# Nanobody variants against a Vibrio YqcC-like protein

A phenylalanine in a loop of the target, a YqcC-like domain-containing protein from Vibrio, lay at the heart of the site, with hydrophobic side chains of a nanobody gathered around it. All structures and binding outcomes described here came from computation, and none was measured.

Target sequence: MSRTLQLHCVLQQLEAELRRCQLWQSQPPSAQALSSQEPFAIDTLAPHEWLQWVFMPRMLALIEAEAPLPRGFALTPYFEEVWKDTPSHQPLLVLVMDIDRVCA

Starting nanobody: QVQLQESGGGLVQPGGSLRLSCAASGFTFSDYNMSWVRQAPGEGREWVSGIFTLIGIFDYADSVKGRFTIARDNVKNTLYLLMDSLKSDDTAVYYCAKNGNPYELHNLETFDSWGQGTQVTVSS

This is the structural model for those sequences.
Amino acid sequence: MSRTLQLHCVLQQLEAELRRCQLWQSQPPSAQALSSQEPFAIDTLAPHEWLQWVFMPRMLALIEAEAPLPRGFALTPYFEEVWKDTPSHQPLLVLVMDIDRVCA
Amino acid sequence: QVQLQESGGGLVQPGGSLRLSCAASGFTFSDYNMSWVRQAPGEGREWVSGIFTLIGIFDYADSVKGRFTIARDNVKNTLYLLMDSLKSDDTAVYYCAKNGNPYELHNLETFDSWGQGTQVTVSS
Repeated sequence: MSRTLQLHCVLQQLEAELRRCQLWQSQPPSAQALSSQEPFAIDTLAPHEWLQWVFMPRMLALIEAEAPLPRGFALTPYFEEVWKDTPSHQPLLVLVMDIDRVCA
Repeated sequence: QVQLQESGGGLVQPGGSLRLSCAASGFTFSDYNMSWVRQAPGEGREWVSGIFTLIGIFDYADSVKGRFTIARDNVKNTLYLLMDSLKSDDTAVYYCAKNGNPYELHNLETFDSWGQGTQVTVSS
């Protein structure tokens, strides 16, 4: 299975898990929040909001455009830290680790 | 012409701190992945930290996680590396580097512009 197909599959599982955890939002954050220039939009978005409204749309757009996938980054250290005391988010962290593995 | 100029290196005791700066010009600074890469005496170059612009994240090598902080100022076209809890193993020349490939962060072969480097020496 290609990296693109693997990534798409992981993103689908991530949406499903965000919905299961009742973290998936029907209304987007403000345009101002989404325009953050800070990494992970750490100043305006919660970690799950950054996944739903920034990371996943950007990755899906690259997949649709048949663009090269971004490589050589890691999300796990950030999410591991911000969710370290939130055991209910462990399935989300596993999927974040899968993203890092696919994009390695 | 792309130019990258590092500053802020020096001699520091173990446990100390430094802030490196990299002044950038000749390209649209906010459009590119930018990194710090270091080279210890007699060693190859080691990627330290970078900002992945396309994704909107930062990342760090395992050896520096929790001790170093990367930042950028897109108004001043400056990349920073705040180094805390420095160890003798951090002794190296530190380079600011621009990645010419927007889909790569730490592949050294895709960096197309390098600064001259600034020396960091951690010694008691």

Numbering runs sequentially along each chain and follows no antibody scheme. The phenylalanine was target F73, and the binder met it with F52, I55 and I57 of its second complementarity-determining loop, CDR2. That loop also reached target P39, F40, W50 and R58, while CDR3 lay along target P68 to G72. Each trial made one edit to the reference, the best design so far, which at first was the starting nanobody.

1. L105V, in CDR3, was predicted to bind worse. The leucine had only brushed target R71 and G72, and valine held no steady contact. Binder F52 shifted from target P70 to R71, and binder I55 lost its packing on target W50 and its hydrogen bond to R58, so the cost may have arisen indirectly in CDR2.

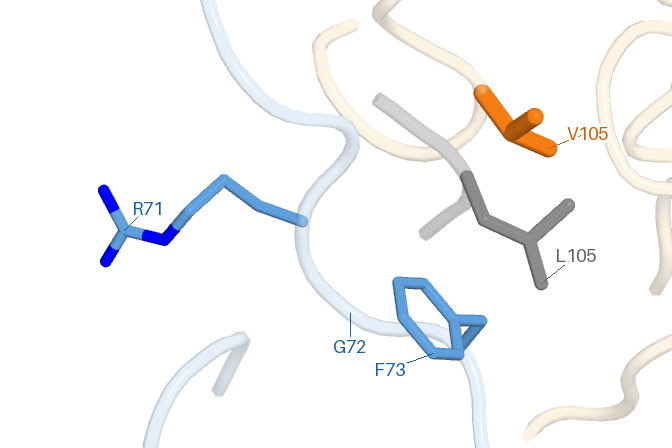
L105V, with the old side chain in gray, the new one in orange and target R71, G72 and F73 in blue. Dashes in these pictures mark polar contacts in a single prediction; the text goes by what most predictions agree on, which may be fewer bonds.

2. Y103R, in CDR3, had a negative predicted effect. The tyrosine had rested against target P68, L69 and P70, with a backbone-to-backbone hydrogen bond to R71. The arginine variant could not be placed reliably, though a charge would plausibly suit this nonpolar stretch poorly.

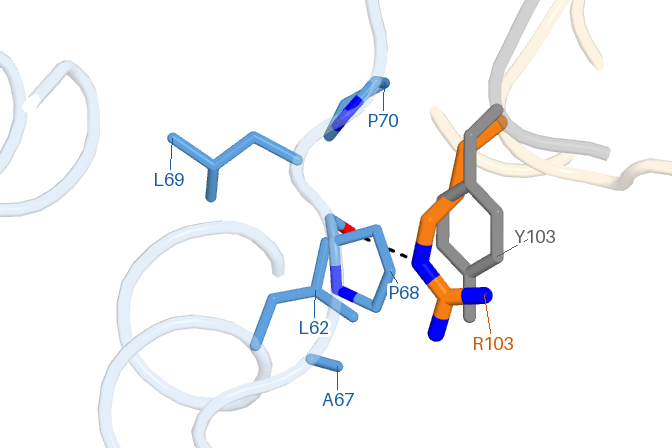
Y103R beside target L62 and A67 to P70.

3. E104Y, in CDR3, was predicted to be tolerated, ranking about level with the reference. Tyrosine lay against target R71, which glutamate had hardly reached, but binder Y103 lost contact with target L69. Gain and loss may have cancelled, and the edit was not kept.

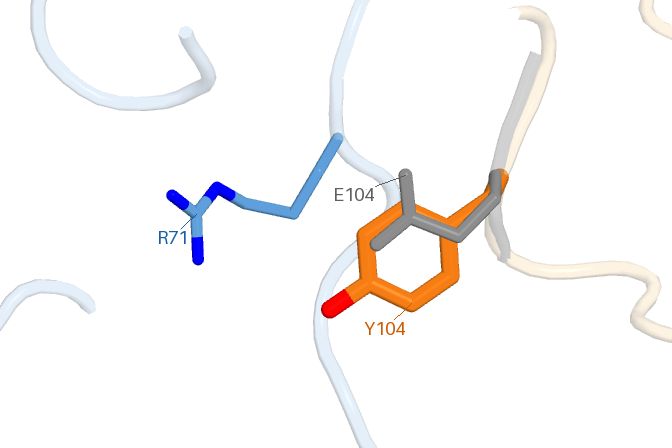
E104Y beside target R71.

4. L54E, in CDR2, was predicted to be severely damaging. The leucine's backbone had hydrogen-bonded to target R58, and the variant yielded no dependable structure. Although an arginine was nearby, placing a carboxylate beside nonpolar target L62 and P70 may have been costly.

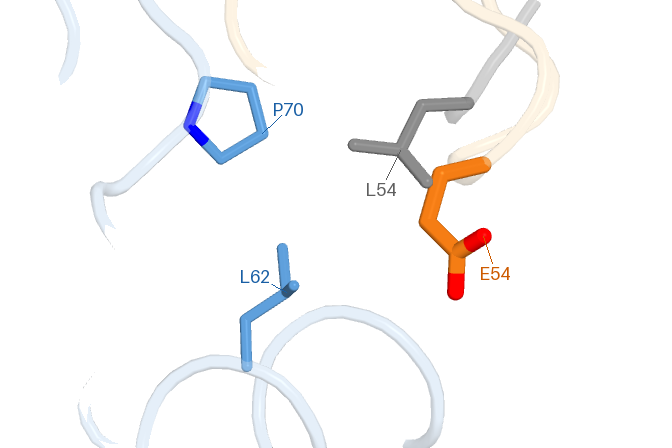
L54E with target L62 and P70.

5. I57V, in CDR2, left predicted binding about unchanged and was not adopted. Valine, one carbon smaller, retained target F40 and W50 but no longer reached F73 or L75, and binder K65 lost target P77. The retained aromatic contacts were apparently sufficient.

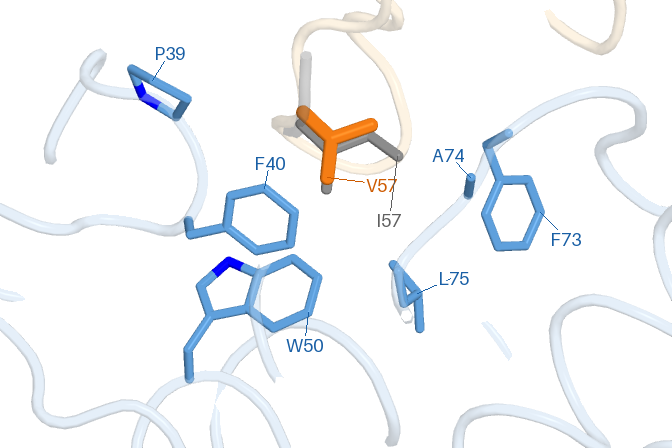
I57V among target F40, W50, F73 and L75.

6. H106F, in CDR3, was predicted to bind far worse. Histidine had sat against target G72 and hydrogen-bonded to its backbone. A phenyl ring cannot make that bond, which suggested a need for polarity here, but the variant's placement was too uncertain to confirm this.

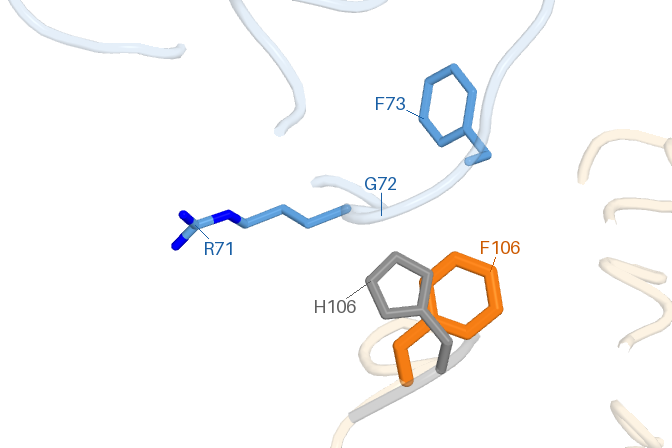
H106F near target R71, G72 and F73.

7. L54I had a neutral predicted effect, and leucine stayed. Isoleucine preserved the backbone bond to target R58 and added packing against L62 and P70, while binder Y103 gained target A67. Perhaps offsetting this, binder D59 and H106 lost their hydrogen bonds to the target backbone, and binder K65 left target P77.

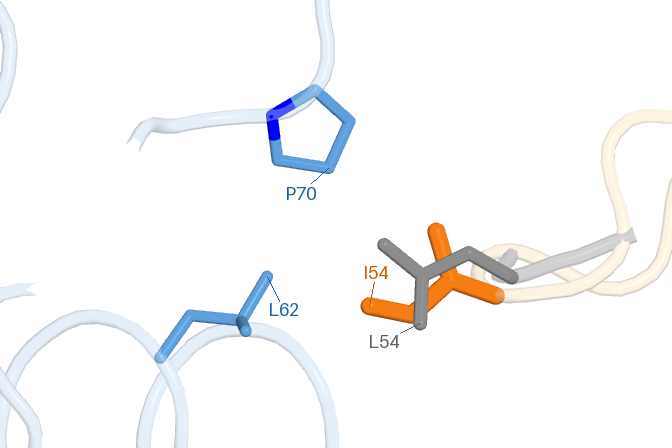
L54I with target L62 and P70.

8. Y103V was predicted to be tolerated, without displacing the reference. Valine reproduced the tyrosine's contacts with target P68, L69 and P70 and its backbone bond to R71, although binder K65 lost target P77. Taken with Y103R, this suggested that the position needed nonpolar surface more than an aromatic ring.

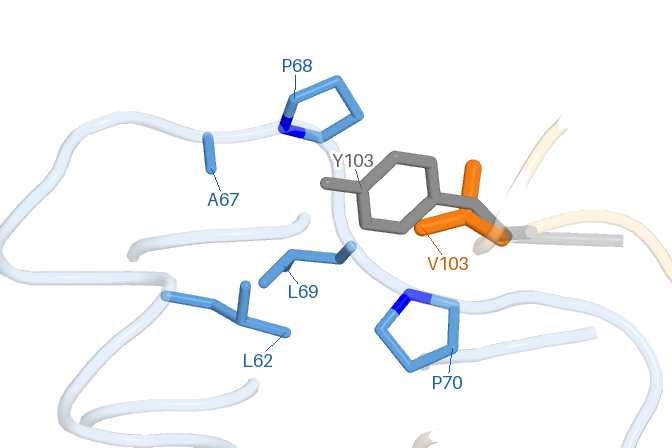
Y103V beside target L62 and A67 to P70.

9. H106R was predicted to be highly advantageous and entered the reference. Arginine only grazed target G72, where histidine had packed and hydrogen-bonded, and binder L105 now settled against that glycine. These contacts did not explain so large a gain, though they implied that the histidine's bond was dispensable.

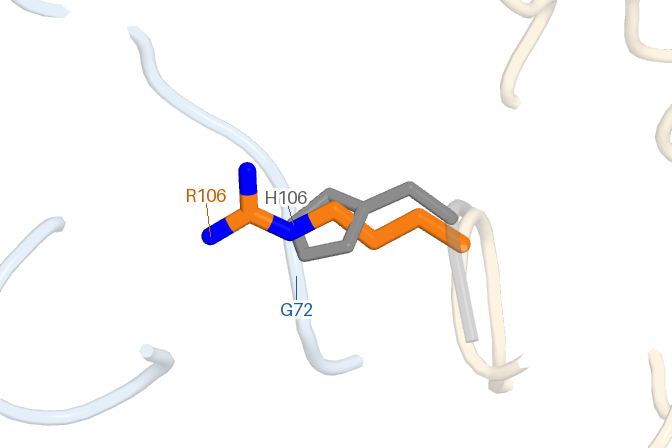
H106R next to target G72.

10. For L105T, the predicted effect was strongly negative. Threonine exchanged leucine's packing on target G72 for contact with R71 and hydrogen bonds to the backbone of both. Meanwhile, binder F52 lost target P70 and binder I55 lost target W50. Valine had brought the same losses, so branching next to the backbone may have disturbed the neighbouring CDR2.

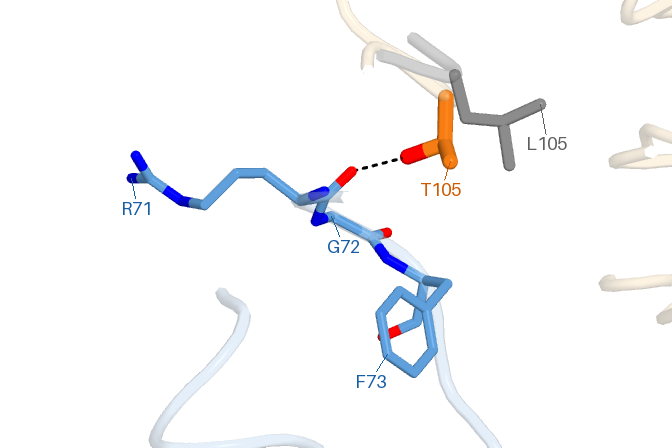
L105T near target R71, G72 and F73.

11. G56E, in CDR2, was predicted to bind far worse. Glutamate kept glycine's backbone bond with target F40 and formed a salt bridge with target R58. However, binder I55 lost its hydrogen bond to that arginine and its packing on target W50 and P70. Making room for a side chain probably cost more than the charge pair returned.

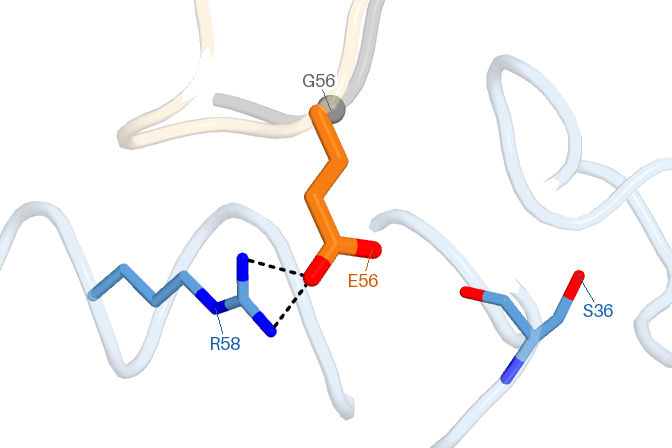
G56E with target S36 and R58.

12. L54W was predicted to be very damaging. Tryptophan retained the backbone bond to target R58 and spread over R58, M59 and L62 on the target helix. Its neighbour, binder I55, lost both its own bond to target R58 and its contact with F73, suggesting that the large ring had unseated a more valuable residue.

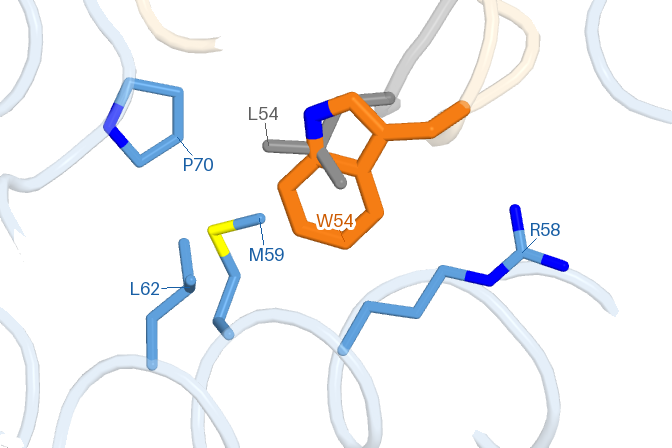
L54W among target R58, M59, L62 and P70.

13. F58W, in CDR2, was predicted to bind better and was carried forward. Phenylalanine had touched only target P39, whereas tryptophan also covered F40, I42 and Y78. Binder I51 gained target P39 as well. The broader ring seemed to fill unused hydrophobic surface, outweighing the contacts lost between binder Y103 and target L62 and between binder L105 and target G72.

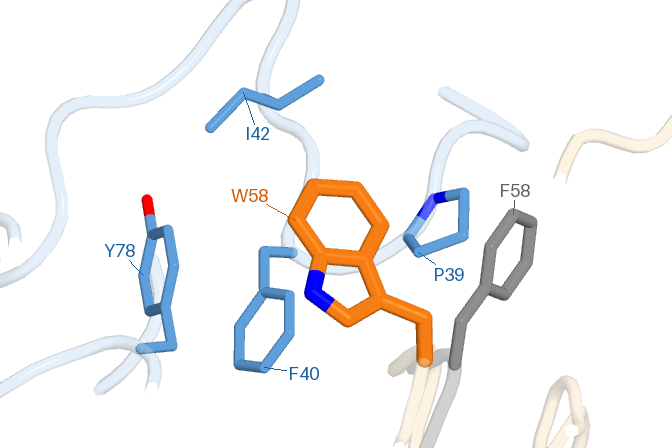
F58W among target P39, F40, I42 and Y78.

14. F52M, in CDR2, made little predicted difference and was not retained. Methionine met target P70 and F73 as the ring had. Binder I55 lost its hold on target W50, R58 and P70, but new packing of binder L54 on target P70 and binder L105 on target F73 may have compensated.

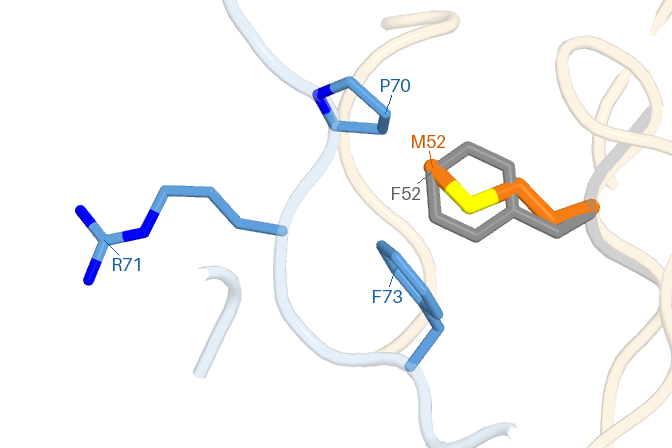
F52M with target P70, R71 and F73.

15. With I55L, in CDR2, the predicted effect was negative. Leucine kept target F55, P70 and F73 but lost W50 and the backbone bond to R58, and binder I51 left target P39. Binder L105 did gain target G72 and F73. Since leucine and isoleucine are isomers, shape was the likely cause.

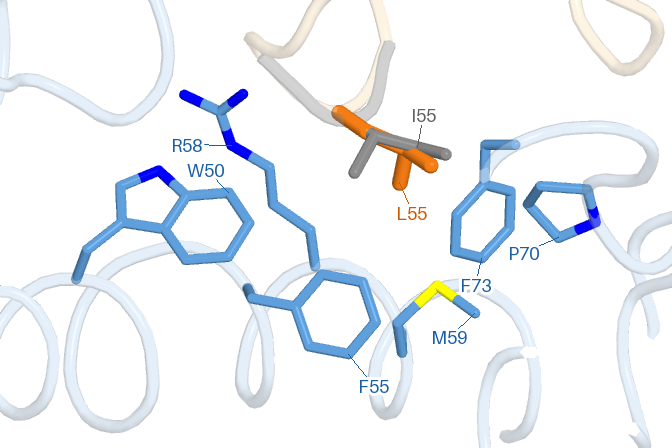
I55L among target W50, F55, R58, P70 and F73.

16. L105Q was predicted to be tolerated, and the reference stood. Like leucine in this reference, glutamine only skimmed target R71 and G72. In the binder's framework, R72 gained a hydrogen bond to the backbone of target Q37. A polar residue was thus acceptable here, perhaps because this one was long and flexible.

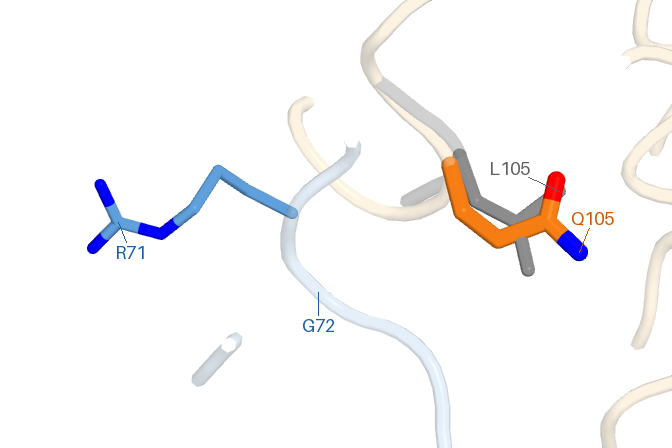
L105Q beside target R71 and G72.

17. D59F, in CDR2, had a positive predicted effect and joined the reference. Aspartate had touched target A74 and hydrogen-bonded to its backbone, whereas phenylalanine lay across G72, F73 and A74. Binder L54 gained target L62, binder Y103 traded target P70 for A67, and binder L105 formed a backbone bond with target R71. Binder K65 lost target P77, and binder R106 lost a hydrogen bond it had by then made to target G72. Wider nonpolar coverage appeared to be worth more than the bonds surrendered.

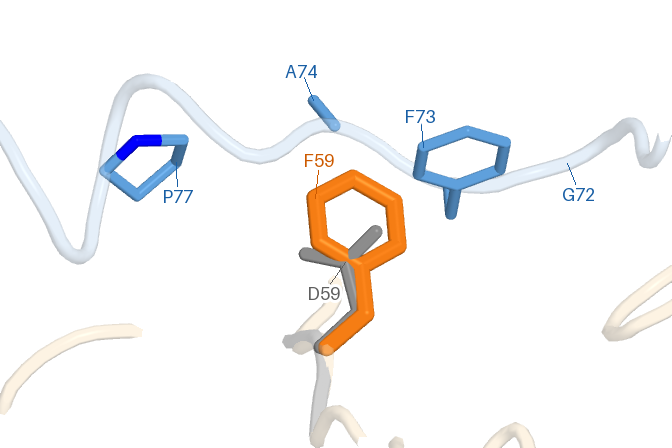
D59F with target G72, F73, A74 and P77.

18. L105N was predicted to bind much worse. Leucine's backbone bond with target R71 and its packing on G72 gave way to a faint contact with R71. Binder L54 and Y103 moved from target L62 and A67, respectively, to P70, and binder K65 regained target P77. Asparagine holds its amide closer to the backbone than glutamine does, which may have unsettled the loop.

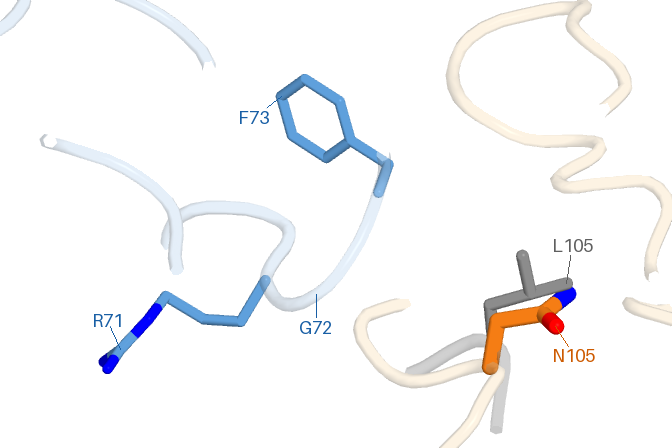
L105N near target R71, G72 and F73.

19. F52H was predicted to be neutral and was not kept. Phenylalanine had packed against target P70 and F73, while histidine made only glancing contact with those residues and R71. Together with F52M, this suggested that close packing from this position was not essential.

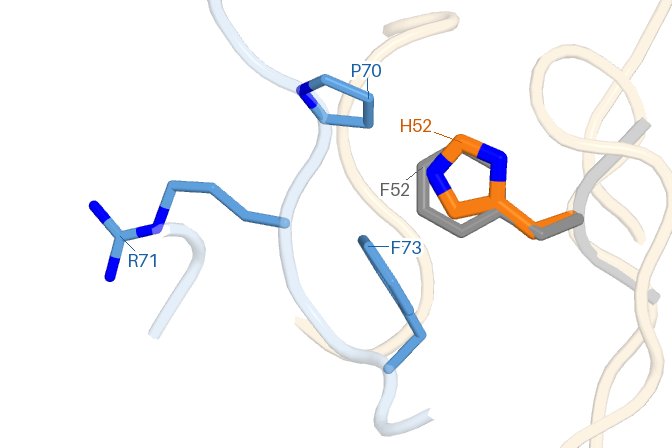
F52H with target P70, R71 and F73.

The best design overall carried H106R, F58W and D59F. It was predicted to bind far better than the starting nanobody, and its interface was modelled with confidence.

Final nanobody: QVQLQESGGGLVQPGGSLRLSCAASGFTFSDYNMSWVRQAPGEGREWVSGIFTLIGIWFYADSVKGRFTIARDNVKNTLYLLMDSLKSDDTAVYYCAKNGNPYELRNLETFDSWGQGTQVTVSS

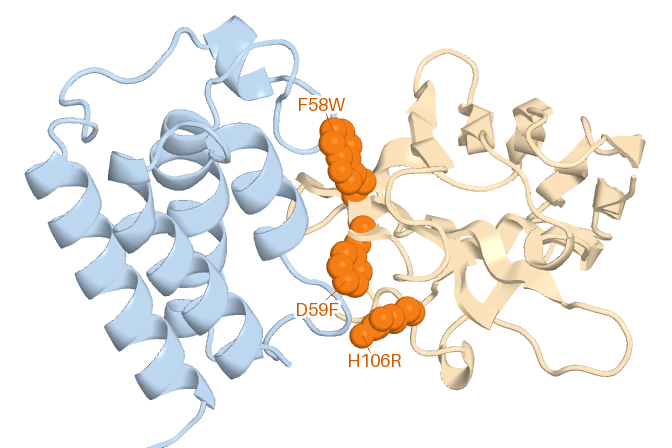
The whole final complex, with the target in pale blue, the binder in pale orange and the side chains that differ from the start as orange spheres.

Against this target, the predictions favored an interface carried by a hydrophobic CDR2. Binder I55 packed against target W50, F55, P70 and F73, and isoleucine or valine at binder position 57 covered target F40 and W50. Backbone hydrogen bonds tied binder L54 and I55 to target R58, and binder G56 to target F40. Large aromatics were preferred just beyond them: tryptophan at binder position 58 for target P39, F40, I42 and Y78, and phenylalanine at binder position 59 for target G72 to A74. Binder position 54 suited leucine or isoleucine, while 52 was more permissive.

In CDR3, the predictions favored tyrosine or valine at 103, leucine or glutamine at 105 and arginine at 106, with backbone hydrogen bonds to target R71. They disfavored glutamate or tryptophan at binder position 54, leucine at 55, glutamate in place of G56, arginine at 103, valine, threonine or asparagine at 105, and phenylalanine at 106. They also weighed against adding a salt bridge or extra packing beside binder I55 when that loosened the isoleucine's own contacts.